The target is a winged helix-turn-helix domain-containing protein from Lactococcus, and the sequence used here may be just one domain of it.

Target sequence: MIQRLKYSMIWIRNEVLMMGKISQSDRILQFIKEKGSITRLQAANEVGAFELSARIVELEREGYTFIKEPIKVKNRYGDTVRVMQYSLFGE

The site lay mainly on its strands, which present hydrophobic I67, I71 and F89 among polar T65, E69, Q85 and S87. A helix carrying I32 and K33 and the terminal E91 bordered it. The binder was a 117-residue nanobody, numbered sequentially along the chain rather than by an antibody scheme.

Starting design: QVQLQESGGGLVQPGGSLRLSCAASGSVSISDNAGWYRQAPGKQRELVAAILSDGRTHYADSVKGRFTISRDNAKNTVYLQMNSLKPEDTAVYYCTAYVVRSGSRYWGQGTQVTVSS

Co-folded model of the target and the binder:
Amino acid sequence: MIQRLKYSMIWIRNEVLMMGKISQSDRILQFIKEKGSITRLQAANEVGAFELSARIVELEREGYTFIKEPIKVKNRYGDTVRVMQYSLFGE
Amino acid sequence: QVQLQESGGGLVQPGGSLRLSCAASGSVSISDNAGWYRQAPGKQRELVAAILSDGRTHYADSVKGRFTISRDNAKNTVYLQMNSLKPEDTAVYYCTAYVVRSGSRYWGQGTQVTVSS
């Protein structure tokens, strides 16, 4: 009884984790298709994704190809910072 | 049936120039994302140049300042202008197109570029 519940809880946790990753990756991909590109600042602010580079690697493993270009942007304090811009080349 | 056809390859001396063309036919369009890959013997295929649907371009570091990608949407053709060619540029060059709406990627059959004295 307790062991069956433990396995059910582990299975449910893994399902929720997997759904969360897919949802962020799908939102990132949709954002890029609509806006042309994404940076980690946009991912955090617009998509709620705080690990953009990891999501891009996962998408690359699924067969997507990205153009990665360092660009300069202003942060919220007015400082110029370099961030990676990701654009979709194809799948 | 060939949907992307490269042309313009050949033998050229170091410092020379070549212009590659990639004509698309049938239902294949180069107006979304298009690009050029190359593969030298014993090496992995590498992205050389890309042009995106919004007109942004991207180049491998090894070709920046020497190669220029462009396209003519009316002719459904993408070009690679290759200047200041080096022996290290010797490879088969492949045209590719990605159609965003359908999610389909297309490849040409390749054209040989040989840079040698």
């Amino acid at each position: 009884m307790i062991q069956r519940l433990k396995y059910s809880m582990i299975w449910i946790r893994n399902e929720v984790l997997m759904m969360g990753k897919i949802s962020q990756s799908d939102r990132i991909l949709q954002f890029i298709k609509e806006k042309g590109s994404i940076t980690r600042l946009q991912a955090a602010n617009e998509v709620g994704a705080f690990e953009l580079s990891a999501r891009i690697v996962e998408l690359e493993r699924e067969g997507y190809t990205f153009i990665k270009e360092p660009i300069k942007v202003k942060n919220r304090y007015g400082d110029t910072v370099r961030v990676m811009q990701y654009s979709l080349f194809g799948e | 049936q060939v949907q992307l056809q490269e042309s313009g390859g050949g033998l050229v001396q170091p410092g020379g120039s070549l212009r590659l063309s990639c004509a698309a036919s049938g239902s294949v369009s180069i107006s979304d994302n298009a690009g050029w890959y190359r593969q030298a013997p014993g090496k992995q295929r590498e992205l050389v140049a890309a042009i995106l649907s919004d007109g942004r371009t991207h180049y491998a570091d090894s070709v920046k300042g020497r190669f220029t990608i462009s396209r003519d949407n009316a002719k459904n053709t993408v070009y690679l202008q290759m200047n200041s060619l080096k022996p290290e540029d010797t490879a088969v060059y492949y045209c590719t197109a990605y159609v965003v709406r359908s999610g389909s990627r297309y490849w040409g059959q390749g054209t040989q570029v040989t840079v040698s004295s």

The nanobody began with N33, Y37, A50, T96 and Y98 gathered around the target's F89, while its R56, H58 and R105 made hydrogen bonds nearby. All structures and binding effects here are computed predictions, not experimental findings. Each variant was built from the best design so far, the working design, and compared with it. Substitutions always refer to the nanobody.

The first variant combined R56K and T96R. In CDR2, R56 had hydrogen-bonded to the target's Q85, S87 and G36 backbone, while T96 in CDR3 had packed on F89. Versus the working design, this variant was predicted to be the weaker binder. It had no reliable pose. Lysine offers fewer hydrogen-bonding options than arginine, and a long, charged residue at 96 may have crowded F89, but either could have been responsible.

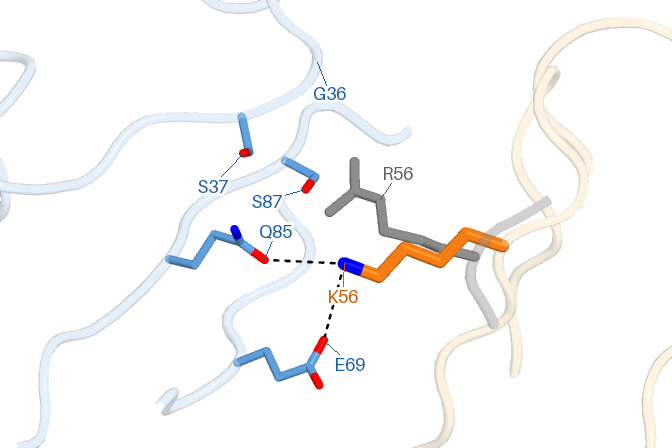
R56K beside the target's G36, Q85 and S87, with the old side chain gray, the new one orange and target residues blue. Here and below, any dashes link polar atoms that lie close in one sampled model; the discussion ignores those that don't recur across predictions.

Next came Y98H and G103K in CDR3. Y98 had rested against the target's F89, G90 and E91, whereas G103 only grazed E91. The pair was flagged as probably looser in the prediction, and its placement was uncertain. A lysine near a glutamate sounds attractive, but any benefit may have been outweighed by shrinking the ring at 98 or losing glycine's flexibility.

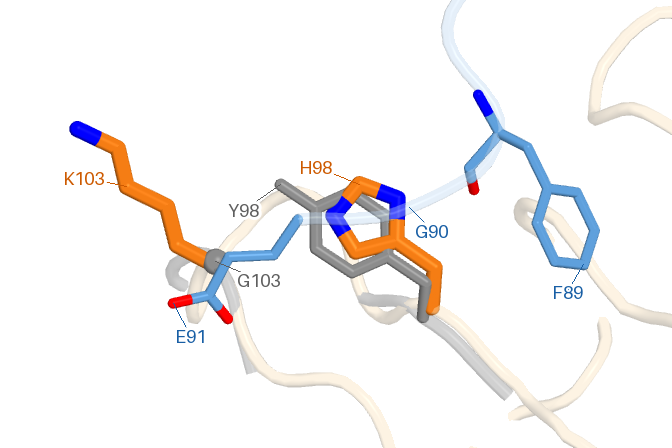
Y98H and G103K with the target's F89, G90 and E91.

I30V altered a CDR1 residue with no lasting target contact, and R105Q replaced a CDR3 arginine hydrogen-bonded to the target's T65. Given these substitutions, the variant was expected to surpass the working design, and both were kept. Q105 now hydrogen-bonded to the F89 backbone. The binder's L47, L52 and V100 gained packing on the target's I67, S87 and I32, respectively, while R56 lost its bonds to G36 and S87, and N33 its bond to the F89 backbone. The nanobody seemed to have settled into closer hydrophobic contact, though neither substitution could be credited alone.

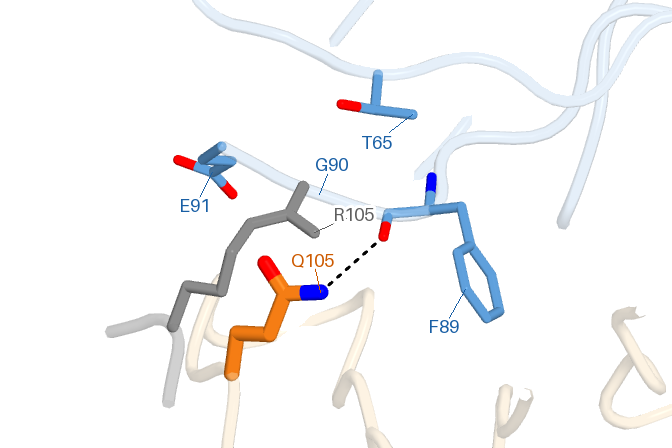
R105Q with the target's T65, F89, G90 and E91.

R56L was then tried by itself, removing the arginine's remaining hydrogen bond to the target's Q85. This variant was predicted to be a much weaker binder, and no convincing arrangement emerged. In this sequence background, leucine apparently could not make up for the lost polar contact.

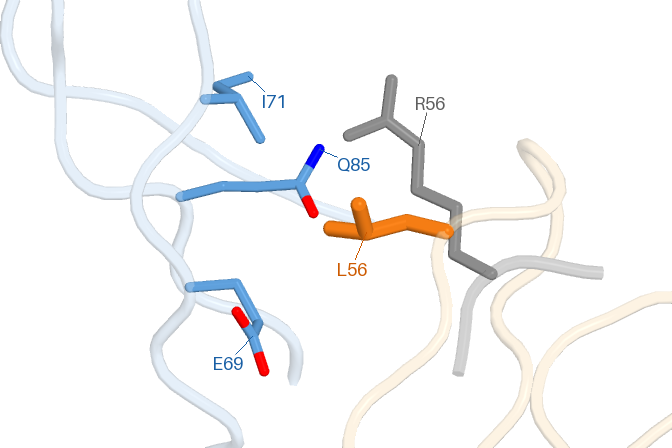
R56L near the target's E69, I71 and Q85.

A50F and L52V changed CDR2, where A50 had sat against the target's I67 and F89, and L52 against S87. Modelled binding was far looser, with no trustworthy pose. An alanine already touching its neighbours probably left little room for a phenyl ring, and the shorter valine may not have reached S87.

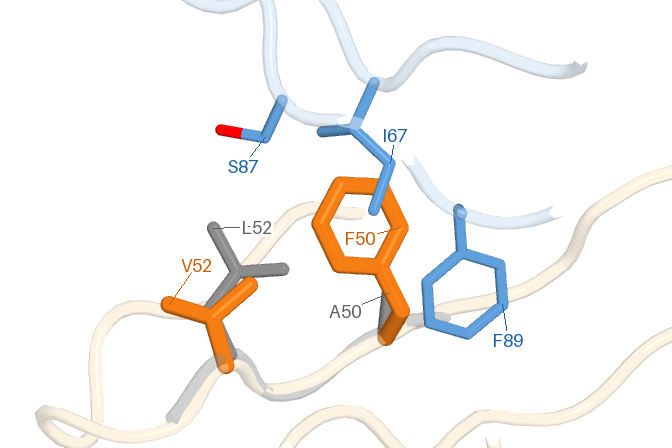
A50F and L52V, laid onto the earlier design's pose, with the target's I67, S87 and F89.

Another variant paired N33Y with L52Q. The binder's N33, in CDR1, had hydrogen-bonded to the target's L88 backbone and leaned on F89, while L52 had contacted S87. It was expected to fall far short of the working design, and its position was unresolved. Tyrosine could hardly reproduce the geometry of asparagine's small amide, and glutamine made a packing residue polar, so both were plausible causes.

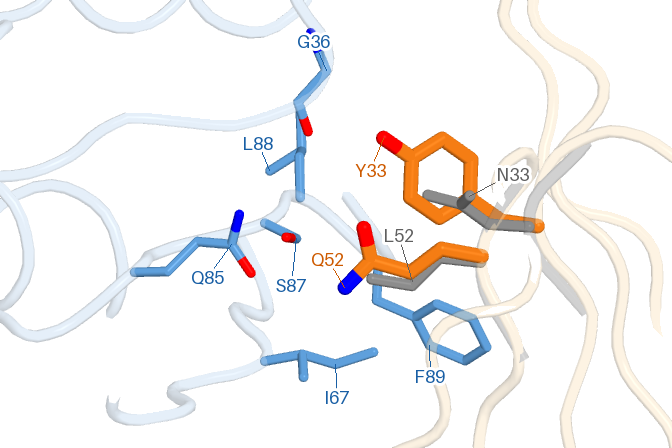
N33Y and L52Q, overlaid on the earlier pose, near the target's I67, S87, L88 and F89.

S104R and Q105L came together in CDR3. S104 had made no consistent contact, while Q105 had bonded to the target's F89 backbone. The prediction was for a much weaker binder, without a dependable pose. Leucine's side chain cannot form that hydrogen bond, although the added arginine may also have disturbed the loop.

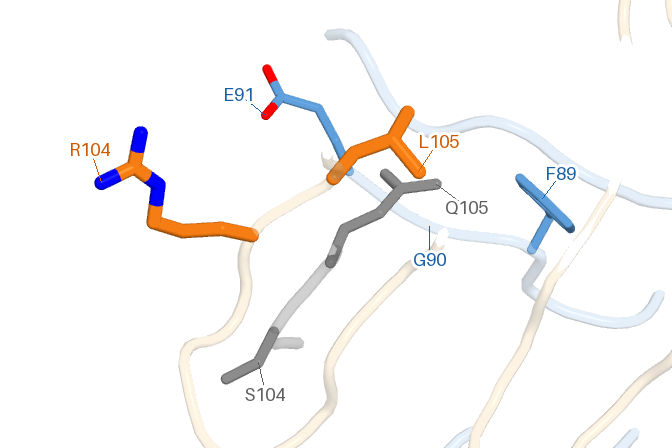
Q105L and S104R beside the target's F89, G90 and E91.

A50L and T96F enlarged residues that both touched the target's F89, with A50 also meeting I67. The pair was flagged as much looser in the computation and could not be placed with confidence. Extra hydrophobic bulk helps only where there is space, and the pocket holding F89 may already have been full.

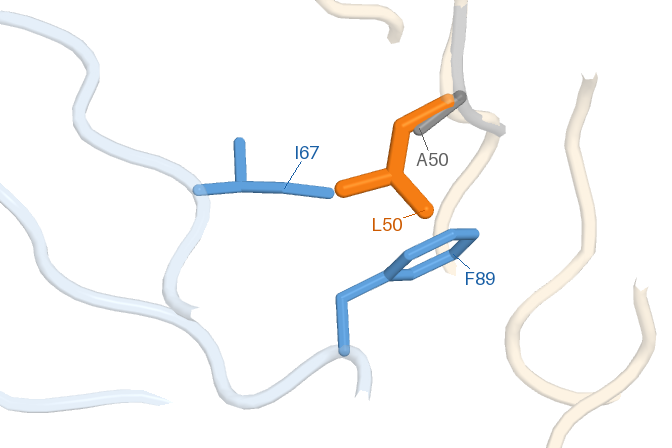
A50L, superimposed on the earlier pose, with the target's I67 and F89.

Y98H returned on its own. By now Y98 lay along the target's L88, F89, G90 and E91 and hydrogen-bonded to E91. The variant was expected to bind far less well than the working design, and no clear pose was found. This isolated the cost of histidine, which probably lacked tyrosine's broad packing surface and the reach of its hydroxyl.

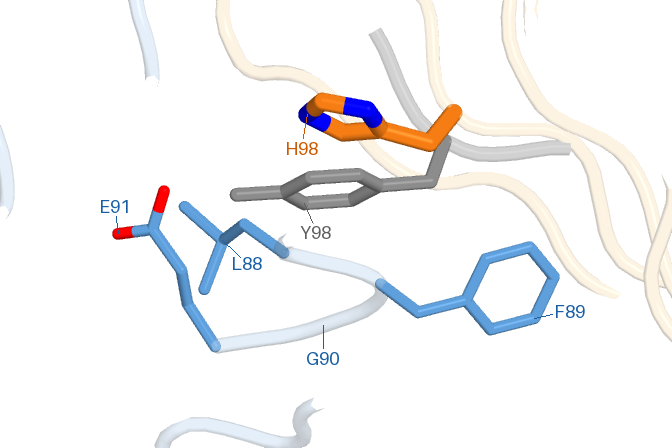
Y98H, laid onto the earlier pose, with the target's L88, F89, G90 and E91.

D32N and T57L were more peripheral: the binder's D32 in CDR1 had no steady partner, and T57 in CDR2 only brushed the target's E69. This variant was predicted to be the weaker binder. The new residues were just as uninvolved, but L52 lost its packing on S87, R56 regained a bond to S87, and Q105 switched from the F89 backbone to that of E91. The effect appeared indirect and could not be assigned to either substitution.

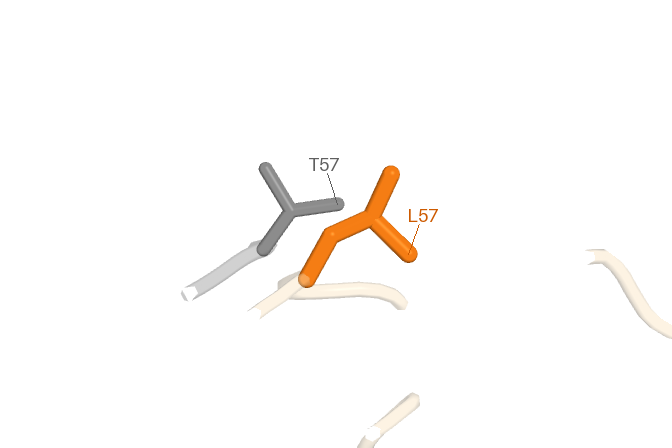
T57L, with no target residue close enough to be drawn.

L52R and V100S replaced hydrophobic residues. L52 had packed on the target's S87, and V100 in CDR3 on the helix residues I32 and K33. Computed binding was much looser, and the complex had no settled arrangement. Putting a charge and a small hydroxyl in their place probably gave up useful nonpolar contact on one or both sides.

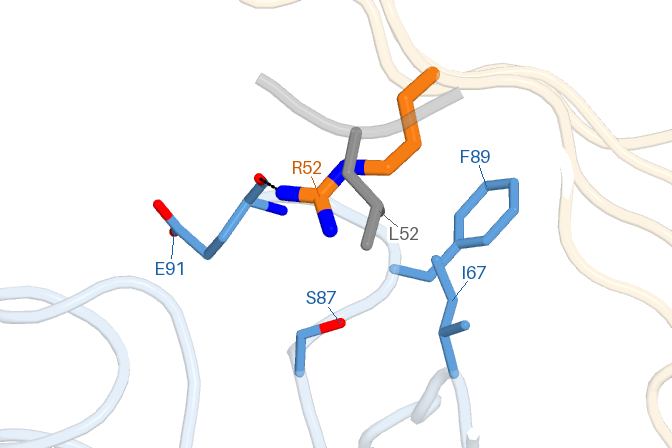
L52R with the target's I67, S87, F89 and E91.

N33S was combined with G103E. The binder's N33 had engaged the target's L88 backbone and F89, while G103 lay at the fringe of E91. The variant was expected to fall well short of the working design, and its pose was unreliable. Serine may have been too short to reach the backbone, and the new glutamate may have repelled E91.

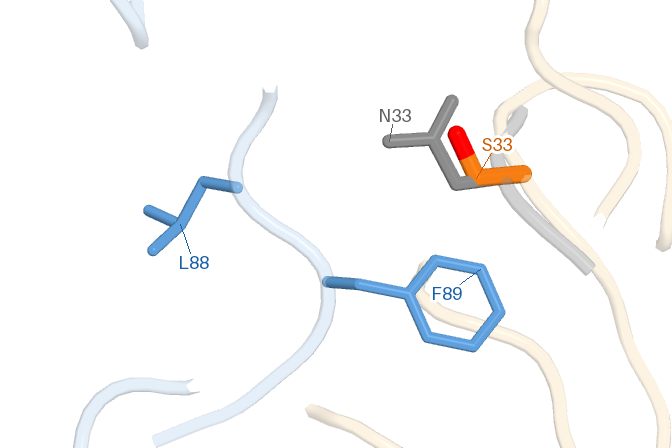
N33S, overlaid on the earlier pose, beside the target's L88 and F89.

N33S was also paired with L52T, changing contacts with the target's L88 and F89 and with S87, respectively. This too was predicted to be a much weaker binder, with no credible placement. Both side chains became shorter and may have left gaps, though neither was tested alone.

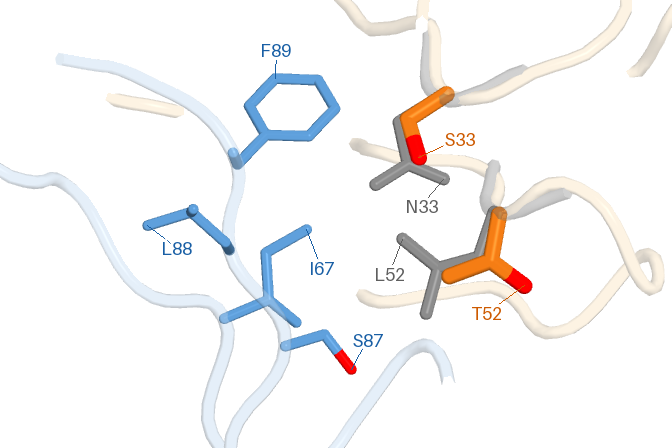
N33S and L52T, superimposed on the earlier pose, with the target's I67, S87, L88 and F89.

A34T changed a CDR1 alanine that made only glancing contact with the target's F89. It was flagged as probably tighter in the prediction and became the working design. Threonine touched F89 just as lightly, and no contacts were gained or lost elsewhere, so the contacts did not explain the improvement.

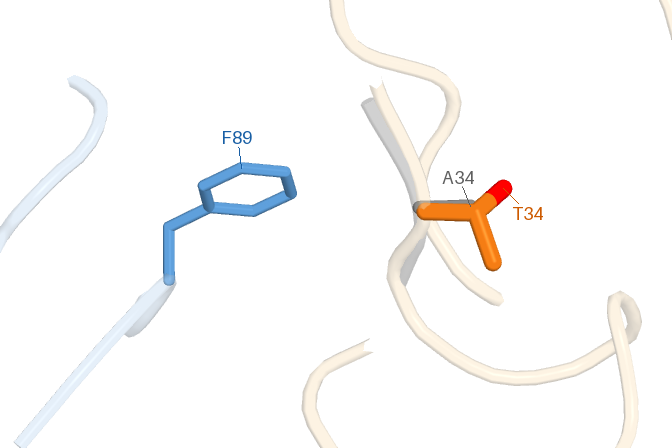
A34T near the target's F89.

D32N and R56L were then revisited together. The binder's D32 still had no regular partner, and R56 still bonded to the target's Q85. The variant was expected to surpass the working design by a wide margin, and both substitutions were carried forward. N32 stayed out of contact, but L56 packed on the target's E69, I71 and Q85. The binder's D54 took over hydrogen bonding to Q85, and L52 gained packing on I67.

Leucine seemed to add nonpolar contact while a neighbour satisfied Q85. Yet R56L had fared badly before, as had D32N alongside T57L. The gain therefore appeared to depend on context, with N32, T34 or both allowing the leucine to fit.

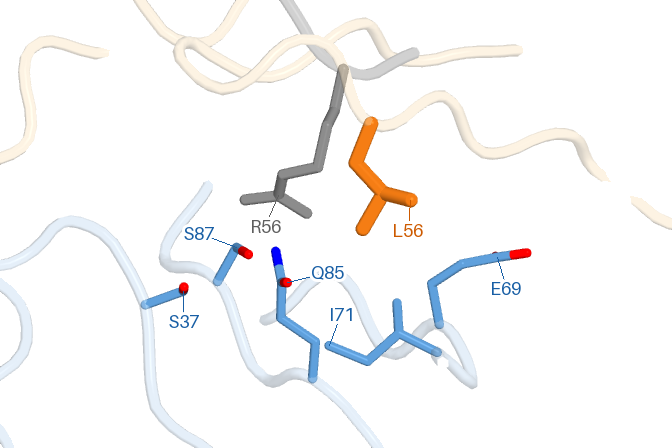
R56L with the target's E69, I71, Q85 and S87.

Q105E changed the glutamine that hydrogen-bonded to the target's F89 backbone. Versus the working design, it was predicted to be a far weaker binder, and it lacked a reliable pose. Glutamate has nearly the same shape, but its side chain cannot ordinarily donate a hydrogen bond, and its charge may have been unwelcome near E91.

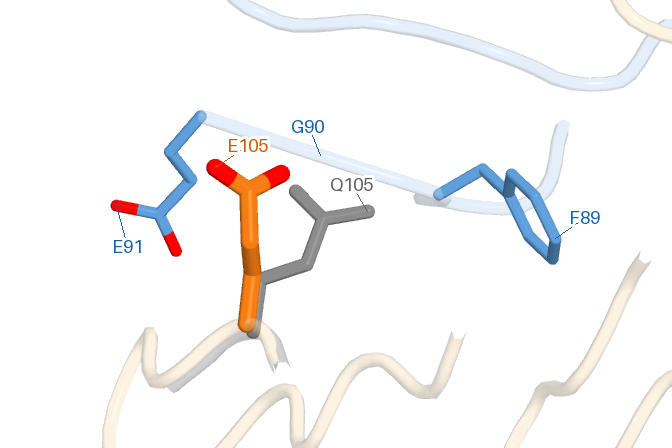
Q105E, laid onto the earlier pose, with the target's F89, G90 and E91.

A50D and L56F altered CDR2, where A50 had met the target's I67 and F89, and L56 had covered E69, I71 and Q85. Predicted binding was much looser, with the placement again in doubt. Burying aspartate against hydrophobic residues was probably costly, and phenylalanine may have fitted less neatly than leucine.

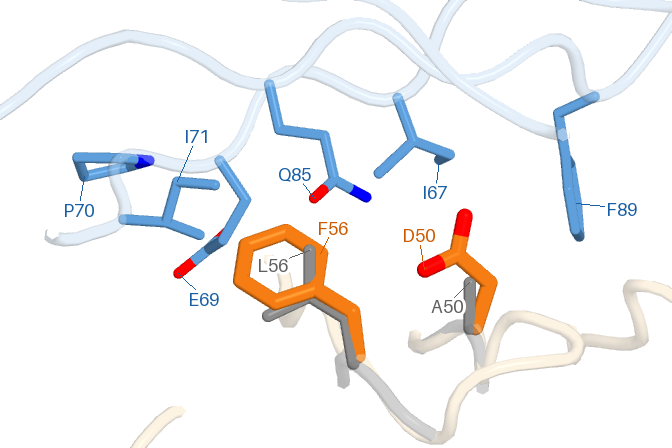
L56F and A50D, overlaid on the earlier pose, near the target's I67, E69, I71, Q85 and F89.

The best design overall carried I30V, D32N, A34T, R56L and R105Q. It had a confidently modelled interface and was predicted to bind far better than the start.

Final design: QVQLQESGGGLVQPGGSLRLSCAASGSVSVSNNTGWYRQAPGKQRELVAAILSDGLTHYADSVKGRFTISRDNAKNTVYLQMNSLKPEDTAVYYCTAYVVRSGSQYWGQGTQVTVSS

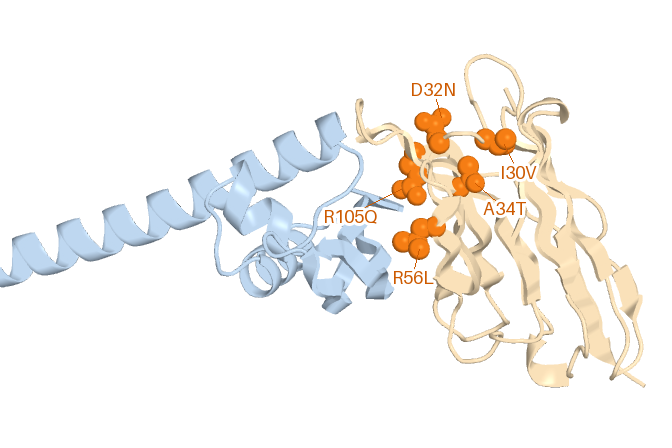
The whole final complex, with the target pale blue, the binder pale orange and side chains that differ from the start as orange spheres.

The predictions favored a binder that enclosed the target's F89 and covered I67. Small A50 and T96 lined that pocket, together with Y37, L47 and a tyrosine at 98 that also reached E91. Around it, they favored aliphatic packing: L52 on I67 and S87, V100 on the target's helix, and L56 beside I71, the last only in the presence of N32 and T34. Polar anchors completed the fit, with the binder's N33 and Q105 bonding to the target's backbone, D54 to Q85 and H58 to E69.

The predictions argued most directly against histidine at 98 and glutamate at 105. They also disfavored bulk or charge at 50 and 96, and replacing N33, L52 or V100, although that evidence came only from paired substitutions.